# Mutating a minibinder against a bacterial DUF1638 domain-containing protein

Target sequence: MFLKLVACEVFMREICHCVARTPHTIDIEFTEKGAHDKSEFLREVIQSKIDAAQKANKKYDAILLCYGLCGNATNNLLSRNIKIIIPRAHDCCTIFLGSKNRFKEYFAENPSLPFSSTGYIERGDSYIREASINGVLGLDKSYEEYVKLYGQENARYILKTLNSHLKEQRDNKVVFIEIPETQHLGYADKCRTKAQGEGKQFVQLQGDIKLIKNLLFGEWDSEDFLTMKPLQRTVSVCDWEEIIRAENIKEI

Starting binder: SKQRENYEGQKRFFQDVLTMAEETGELGNTETQILLIKVKERVAELRVRAIVEDKRLGIHRHD

Predicted starting complex, target first:
Amino acid sequence: MFLKLVACEVFMREICHCVARTPHTIDIEFTEKGAHDKSEFLREVIQSKIDAAQKANKKYDAILLCYGLCGNATNNLLSRNIKIIIPRAHDCCTIFLGSKNRFKEYFAENPSLPFSSTGYIERGDSYIREASINGVLGLDKSYEEYVKLYGQENARYILKTLNSHLKEQRDNKVVFIEIPETQHLGYADKCRTKAQGEGKQFVQLQGDIKLIKNLLFGEWDSEDFLTMKPLQRTVSVCDWEEIIRAENIKEI
Amino acid sequence: SKQRENYEGQKRFFQDVLTMAEETGELGNTETQILLIKVKERVAELRVRAIVEDKRLGIHRHD
Repeated sequence: MFLKLVACEVFMREICHCVARTPHTIDIEFTEKGAHDKSEFLREVIQSKIDAAQKANKKYDAILLCYGLCGNATNNLLSRNIKIIIPRAHDCCTIFLGSKNRFKEYFAENPSLPFSSTGYIERGDSYIREASINGVLGLDKSYEEYVKLYGQENARYILKTLNSHLKEQRDNKVVFIEIPETQHLGYADKCRTKAQGEGKQFVQLQGDIKLIKNLLFGEWDSEDFLTMKPLQRTVSVCDWEEIIRAENIKEI
Repeated sequence: SKQRENYEGQKRFFQDVLTMAEETGELGNTETQILLIKVKERVAELRVRAIVEDKRLGIHRHD
């Protein structure tokens, strides 16, 4: 097959490893790291690269996106001519872990855990942390405010529930996700040294290249990948299993 | 019942969180999306608890 890949630069090592081994011809474009705080801007960049691939003189069999949802970066993308392949992943962390189920296992109870991998460290980052939006969602109200809205018994329930959640988030850990194919570069030790110097607990998880490999080898099992046909758009789904789906465009 | 009313109030709180997320238009990060998954699960659980409480008391809402 002749494939166009658009990917975050943090996956460059893993992607190049797979490109050298896949039987398919792959044209590659990378986007800059750190776009998770600017998911709408990243979405626009991804869409422009999809559009450019469709206007190219080359006839691609598919466009591959190596991104998770990353907030909403892959939400409301569309293609007119060429099918698009997208991993079912909440973010880049899921892709480094190689499984949406492993992401749920390790991060569902504390999704704000800072994480890193080789691609982040070598490009000058330390850890990726999620910003709190409790105020935007109304989770920072006082007891008296909750009593006014929901009554006294439910205000106590709400605050107990929120305090339990805040207690879980106070862990002082950082997670490094090690993919064996890039382990020889030694960035896990660099991350450990920095974390220990900051008084944080270093946790190493074994990653898996399989989502990146399967993407680039054309192994697009529907459990792990969305295949979006021409004249569809992506729609994010707030769940553990589907994560992203395709919907028909109502008007062209 | 008081317990039924508490479940409805708790469900309304989580539904209000979902509504605020929709009204902001953009959910900025993965932590927020995982929180909203948990909120949807909690709303579904509280709906079931309210139904079970009605059955325990012999209440039928569509009779």

All structures and outcomes here were computed from a model of the interface, and none was measured.

## Trial 1: Asp63Asn

Asp63Asn came out level with the starting binder in the prediction. Neither side chain at the binder's last position made steady contact with the target, so the lost charge probably mattered little. The starting binder remained the parent sequence.

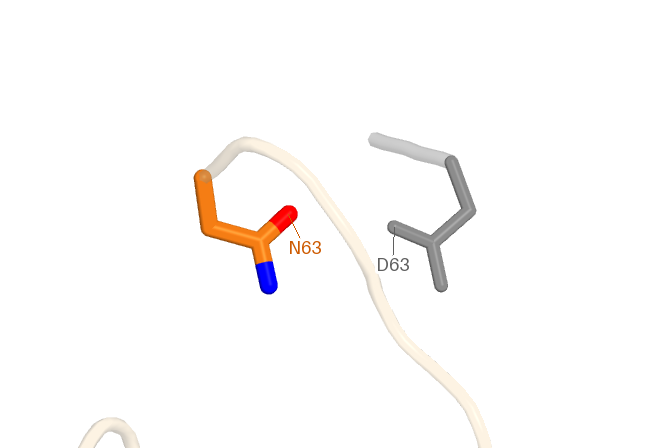
Asp63Asn, with no target residue close enough to draw; close-ups show old side chains in gray, new ones in orange and target residues in blue. Here and below, any dashes link polar atoms that lie close in one sampled model; the text goes by what most predictions agree on, which may be fewer bonds.

## Trial 2: Glu26Leu

Glu26Leu came out far ahead in the prediction and became the parent sequence. In the loop between the binder's helices, Glu26 had sat near the like-charged target Glu40. Leucine instead nestled against target Ile133, Val136 and Leu137. The mutation probably both relieved a repulsion and covered a hydrophobic patch.

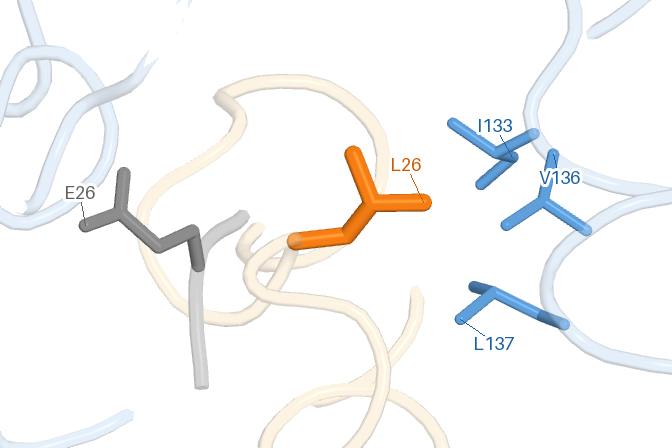
Glu26Leu with target Ile133, Val136 and Leu137.

## Trial 3: Arg42Glu

The prediction showed no real change for Arg42Glu, and the parent sequence stayed. In the binder's second helix, glutamate kept arginine's contact with target Tyr157 but lost its salt bridge to target Glu153, as did binder Arg49. Those charge pairs seemed dispensable.

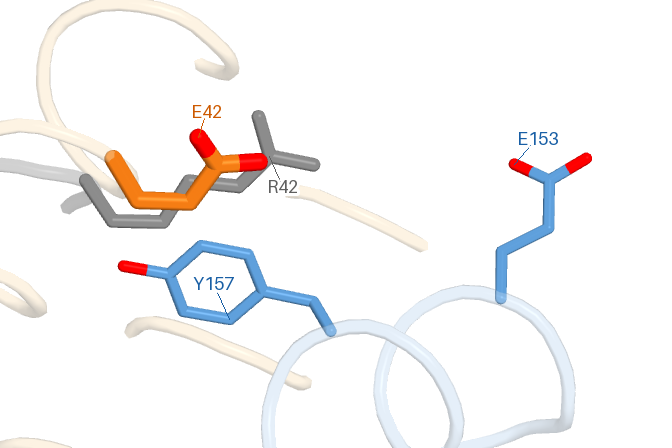
Arg42Glu with target Glu153 and Tyr157.

## Trial 4: Phe13Tyr/Leu46His

Phe13Tyr/Leu46His fell behind in the prediction and was dropped. Phe13, in the binder's first helix, had rested against target Leu139, Tyr150 and Ile158, whereas tyrosine lost Leu139. Binder position 46 only grazed the target with either side chain. A hydroxyl may suit the nonpolar site around position 13 poorly, though neither mutation was tested alone.

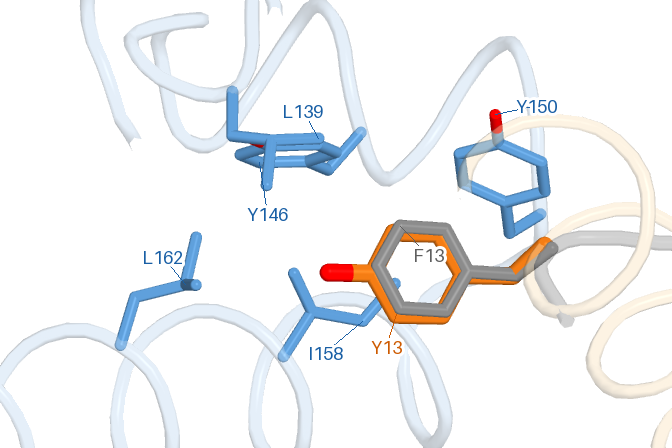
Phe13Tyr with target Leu139, Tyr146, Tyr150, Ile158 and Leu162.

## Trial 5: Gly28Ser/Glu41Ala

With Gly28Ser/Glu41Ala, the binder came out far behind in the prediction, and neither mutation was kept. The backbone of loop residue Gly28 had hydrogen-bonded to target Gly71 and Asn72, but serine merely leaned on Asn72. In the second helix, alanine lost Glu41's hydrogen bond to target Trp240. Either a disturbed loop or that missing bond could have been responsible.

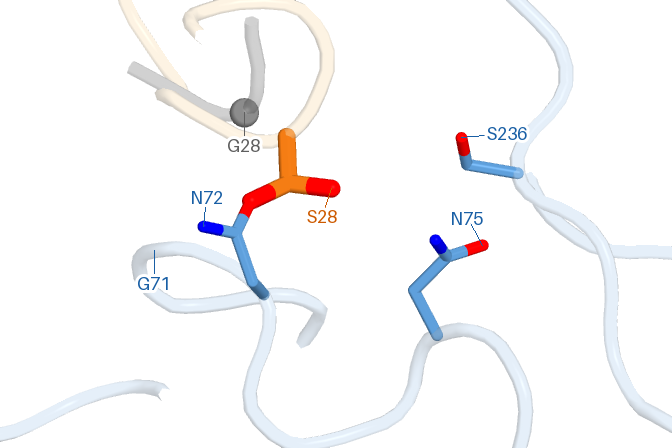
Gly28Ser with target Gly71, Asn72, Asn75 and Ser236.

## Trial 6: Gln33Tyr/Lys38Ser

Gln33Tyr/Lys38Ser finished far behind the parent sequence in the prediction and was discarded. In the second helix, tyrosine kept glutamine's contacts with target Leu69 and His90 and also reached Val237, Cys238 and Asp239. Serine, however, lost Lys38's salt bridge to target Glu109 and its hydrogen bond to the target Ala108 backbone. Binder Glu41 also let go of target Trp240. These losses may have outweighed the gains, or the bulky ring may itself have fitted poorly.

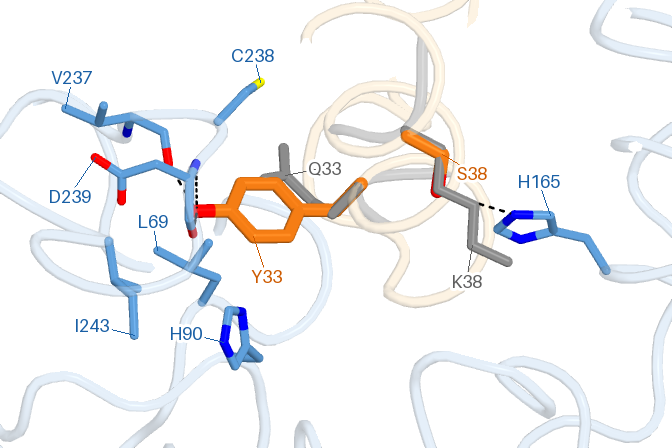
Gln33Tyr/Lys38Ser with target Leu69, His90, His165, Val237, Cys238, Asp239 and Ile243.

## Trial 7: Ile37Phe/Leu46Phe

The prediction put Ile37Phe/Leu46Phe far behind, leaving the parent sequence unchanged. Binder Ile37 had lain along target Cys238, Asp239 and Trp240, but phenylalanine kept only Trp240, which lost its bond to binder Glu41. Binder Phe46 gained contact with target Tyr157. A ring at position 37 was plausibly too large, although the pairing left the cause uncertain.

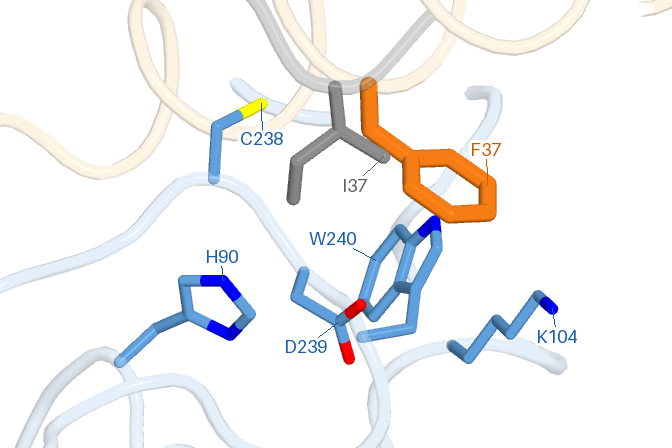
Ile37Phe with target His90, Lys104, Cys238, Asp239 and Trp240.

## Trial 8: Ile34Trp

Ile34Trp came out behind in the prediction and was set aside. From the second helix, isoleucine had fitted among target Phe103, Ala108, Pro111, His165 and Trp240. Tryptophan kept Pro111, touched Thr161 and hydrogen-bonded to the Ala108 backbone, but lost the aromatic partners. Binder Lys38 and Glu41 lost hydrogen bonds too, suggesting that the pocket preferred a compact side chain.

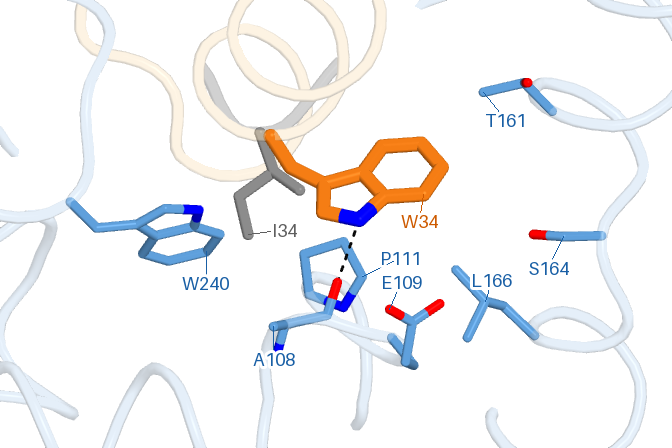
Ile34Trp with target Ala108, Glu109, Pro111, Thr161, Ser164, Leu166 and Trp240.

## Trial 9: Val43Ile

Val43Ile landed far behind in the prediction, so the parent sequence kept valine. Neither side chain at this second-helix position steadily touched the target. Elsewhere, binder Phe13 lost target Leu139 and binder Thr30 lost target Phe103, while other contacts formed. The contacts did not clearly explain so large a drop.

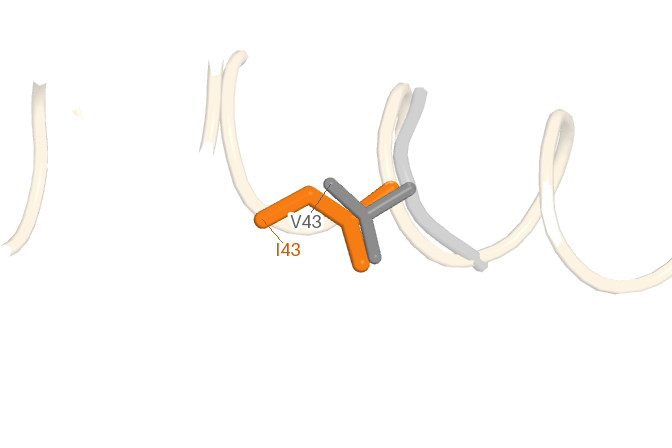
Val43Ile, with no target residue close enough to draw.

## Trial 10: Asn29Asp

For Asn29Asp, the prediction came out behind, and asparagine was retained. This loop residue had hydrogen-bonded to target Glu130. Aspartate has nearly the same shape, but it placed a negative charge beside that glutamate, probably turning an attraction into a repulsion.

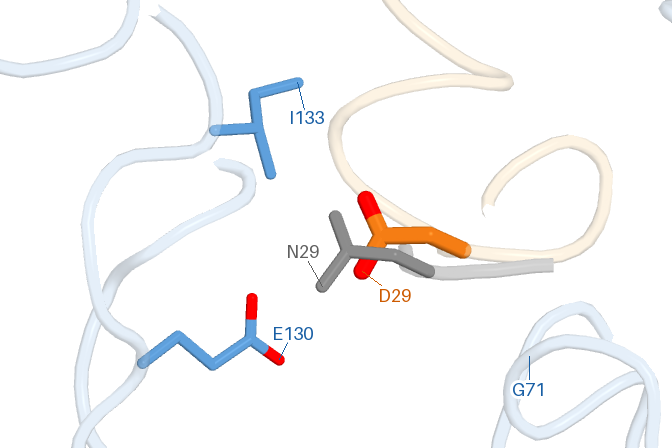
Asn29Asp with target Gly71, Glu130 and Ile133.

## Trial 11: Lys38Glu

Lys38Glu ended up behind in the prediction and was not carried forward. Glutamate still hydrogen-bonded to target His165 but, like serine earlier, lost lysine's links to target Ala108 and Glu109. Binder Glu41 again parted from target Trp240. The site appeared to favor a long, positive side chain.

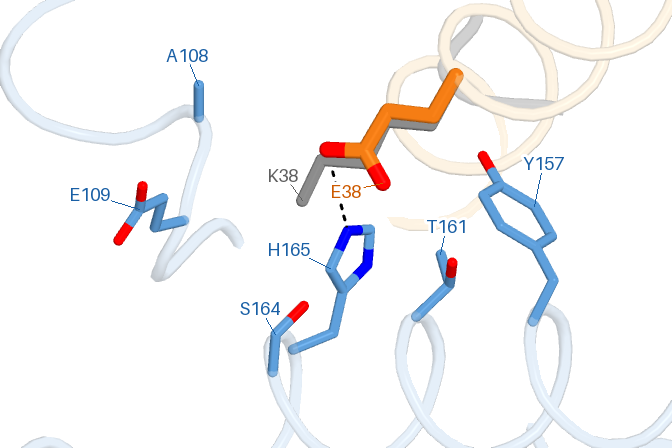
Lys38Glu with target Ala108, Glu109, Tyr157, Thr161, Ser164 and His165.

## Trial 12: Gln10Met

Gln10Met moved ahead in the prediction and joined Glu26Leu in the parent sequence. From the first helix, glutamine had touched only target Asn154, whereas methionine also lay against Tyr157 and Ile158. Its flexible, nonpolar chain probably suited that face of the target helix better than an amide did.

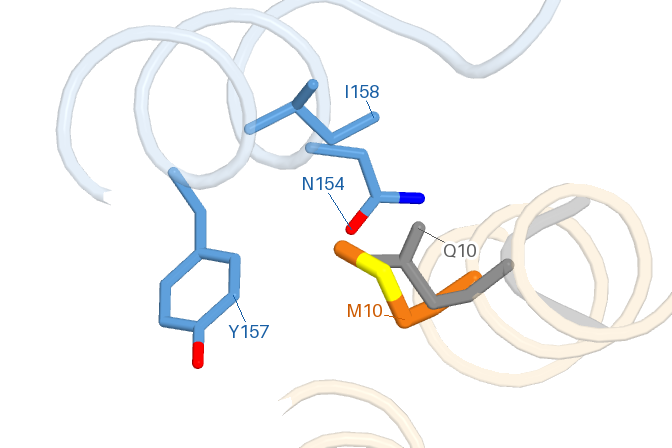
Gln10Met with target Asn154, Tyr157 and Ile158.

## Trial 13: Val52Ala

Val52Ala left the prediction about even and was not adopted. This position, late in the second helix, had no steady target contact before or after, so trimming it probably took nothing from the interface.

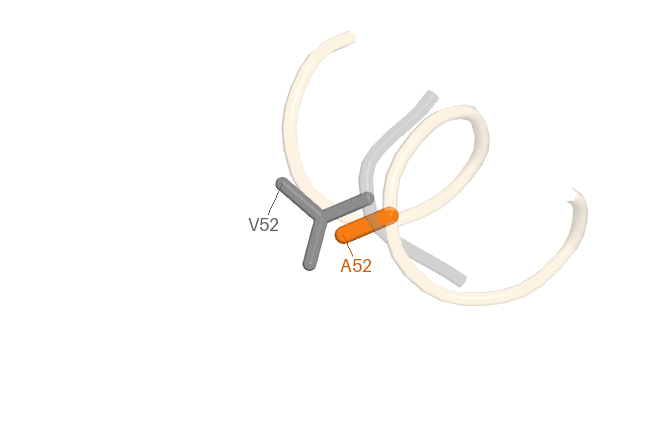
Val52Ala, with no target residue close enough to draw.

## Trial 14: Gln3Glu

Gln3Glu drew level in the prediction, and the parent sequence stood. Near the start of the first helix, neither side chain engaged the target, so the new charge apparently had no partner to attract or repel.

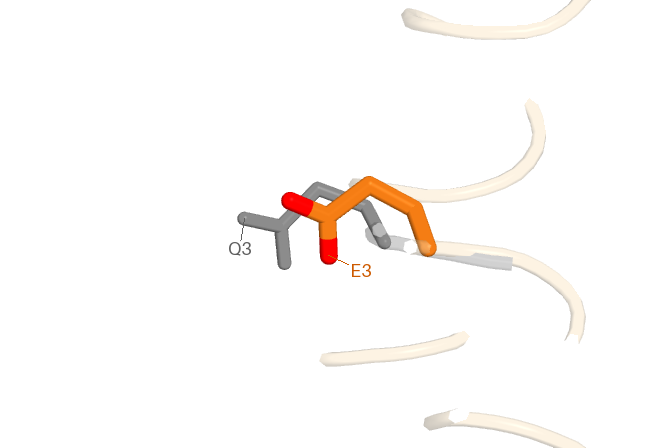
Gln3Glu, with no target residue close enough to draw.

## Trial 15: Met10Asn

The prediction placed Met10Asn behind, so methionine stayed. The shorter, polar asparagine touched target Asn154 but lost Tyr157 and Ile158, much like the earlier glutamine. This supported the idea that position 10 benefited from nonpolar reach.

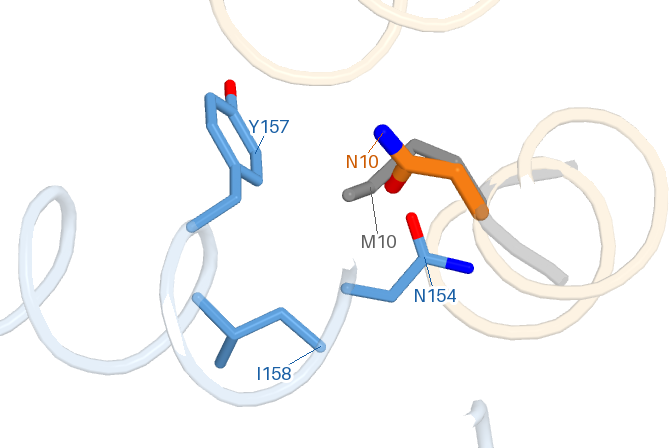
Met10Asn with target Asn154, Tyr157 and Ile158.

## Trial 16: Glu31Arg/Arg42Leu

Glu31Arg/Arg42Leu came out behind in the prediction and was dropped. Early in the second helix, Arg31 removed a like-charge pairing with target Glu130 and added hydrogen bonds to the target backbone at Ala131 and Leu166. Leu42 lost the salt bridge to target Glu153 and only brushed Tyr157. Arg42Glu had lost that bridge harmlessly, so the weakened Tyr157 contact was a likelier cause, though Arg31 could not be excluded.

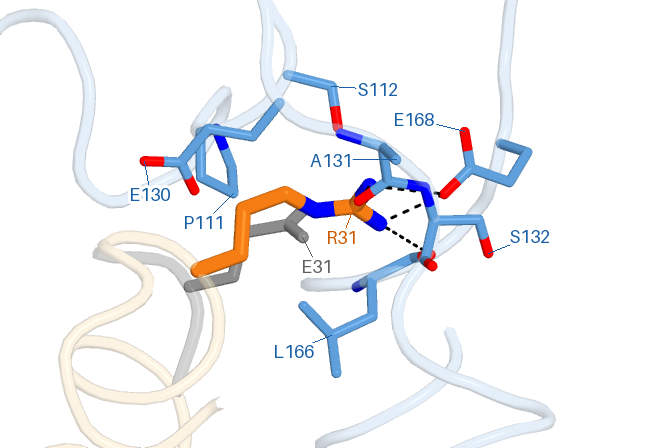
Glu31Arg with target Pro111, Ser112, Glu130, Ala131, Ser132, Leu166 and Glu168.

## Trial 17: Arg12Asp/Gly25Ser

Little changed in the prediction with Arg12Asp/Gly25Ser, and the parent sequence was kept. In the first helix, aspartate lost arginine's hydrogen bond to the target Leu149 backbone but still touched Tyr150. In the loop, glycine had grazed target Asn72, and serine grazed both Asn72 and Glu40. Both changes seemed tolerated, unless their effects cancelled.

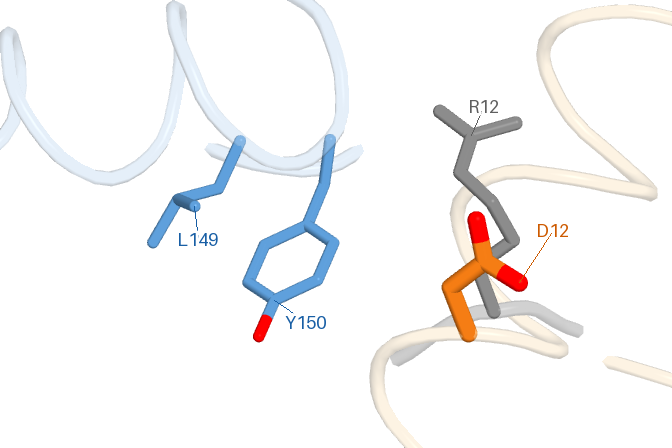
Arg12Asp with target Leu149 and Tyr150.

## Trial 18: Gly25Asp/Val43Ile

Gly25Asp/Val43Ile came out ahead in the prediction, and both mutations were kept. Where glycine had offered little, aspartate hydrogen-bonded to target Ser39 and Asn72 and formed a salt bridge with target Arg43. Binder Ile43 still had no steady target contact and, alone, had fallen far behind on an earlier parent sequence. Asp25 was therefore the likelier contributor, but it was never tested separately.

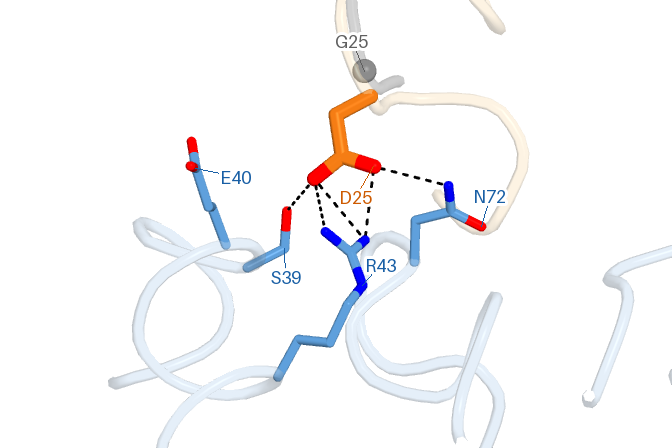
Gly25Asp with target Ser39, Glu40, Arg43 and Asn72.

## The final design

The best design carried Gln10Met/Gly25Asp/Glu26Leu/Val43Ile. It came out far ahead of the starting binder in the prediction, with a confidently modelled interface.

Final binder: SKQRENYEGMKRFFQDVLTMAEETDLLGNTETQILLIKVKERIAELRVRAIVEDKRLGIHRHD

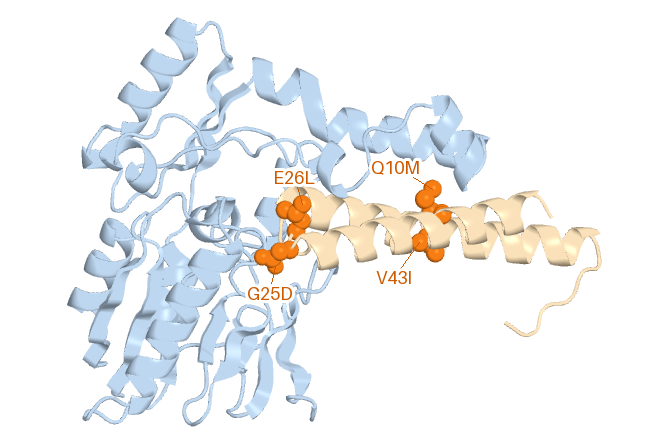
The final complex, with the target in pale blue, the binder in pale orange and side chains that differ from the start as orange spheres.

## What this target wants from a binder

The predictions favored nonpolar side chains on two target surfaces: binder Leu26 on target Ile133, Val136 and Leu137, and binder Met10 on target Tyr157 and Ile158, with binder Phe13 alongside. Around target Trp240, they favored compact isoleucines at binder positions 34 and 37. Larger rings fared worse, though only position 34 was tested alone.

Among polar contacts, the predictions favored binder Lys38 by target Glu109, neutral Asn29 by target Glu130 and, less certainly, Asp25 by target Arg43. Binder Glu41's hydrogen bond to target Trp240 also looked worth preserving, since every variant that lost it fell behind. Binder positions 3, 52 and 63 tolerated the changes tried.

The predictions argued against acidic residues at binder positions 26, 29 and 38 and against amides at position 10. They also gave reason for caution with Gly28, and with position 43, where a small change away from the interface was costly on its own.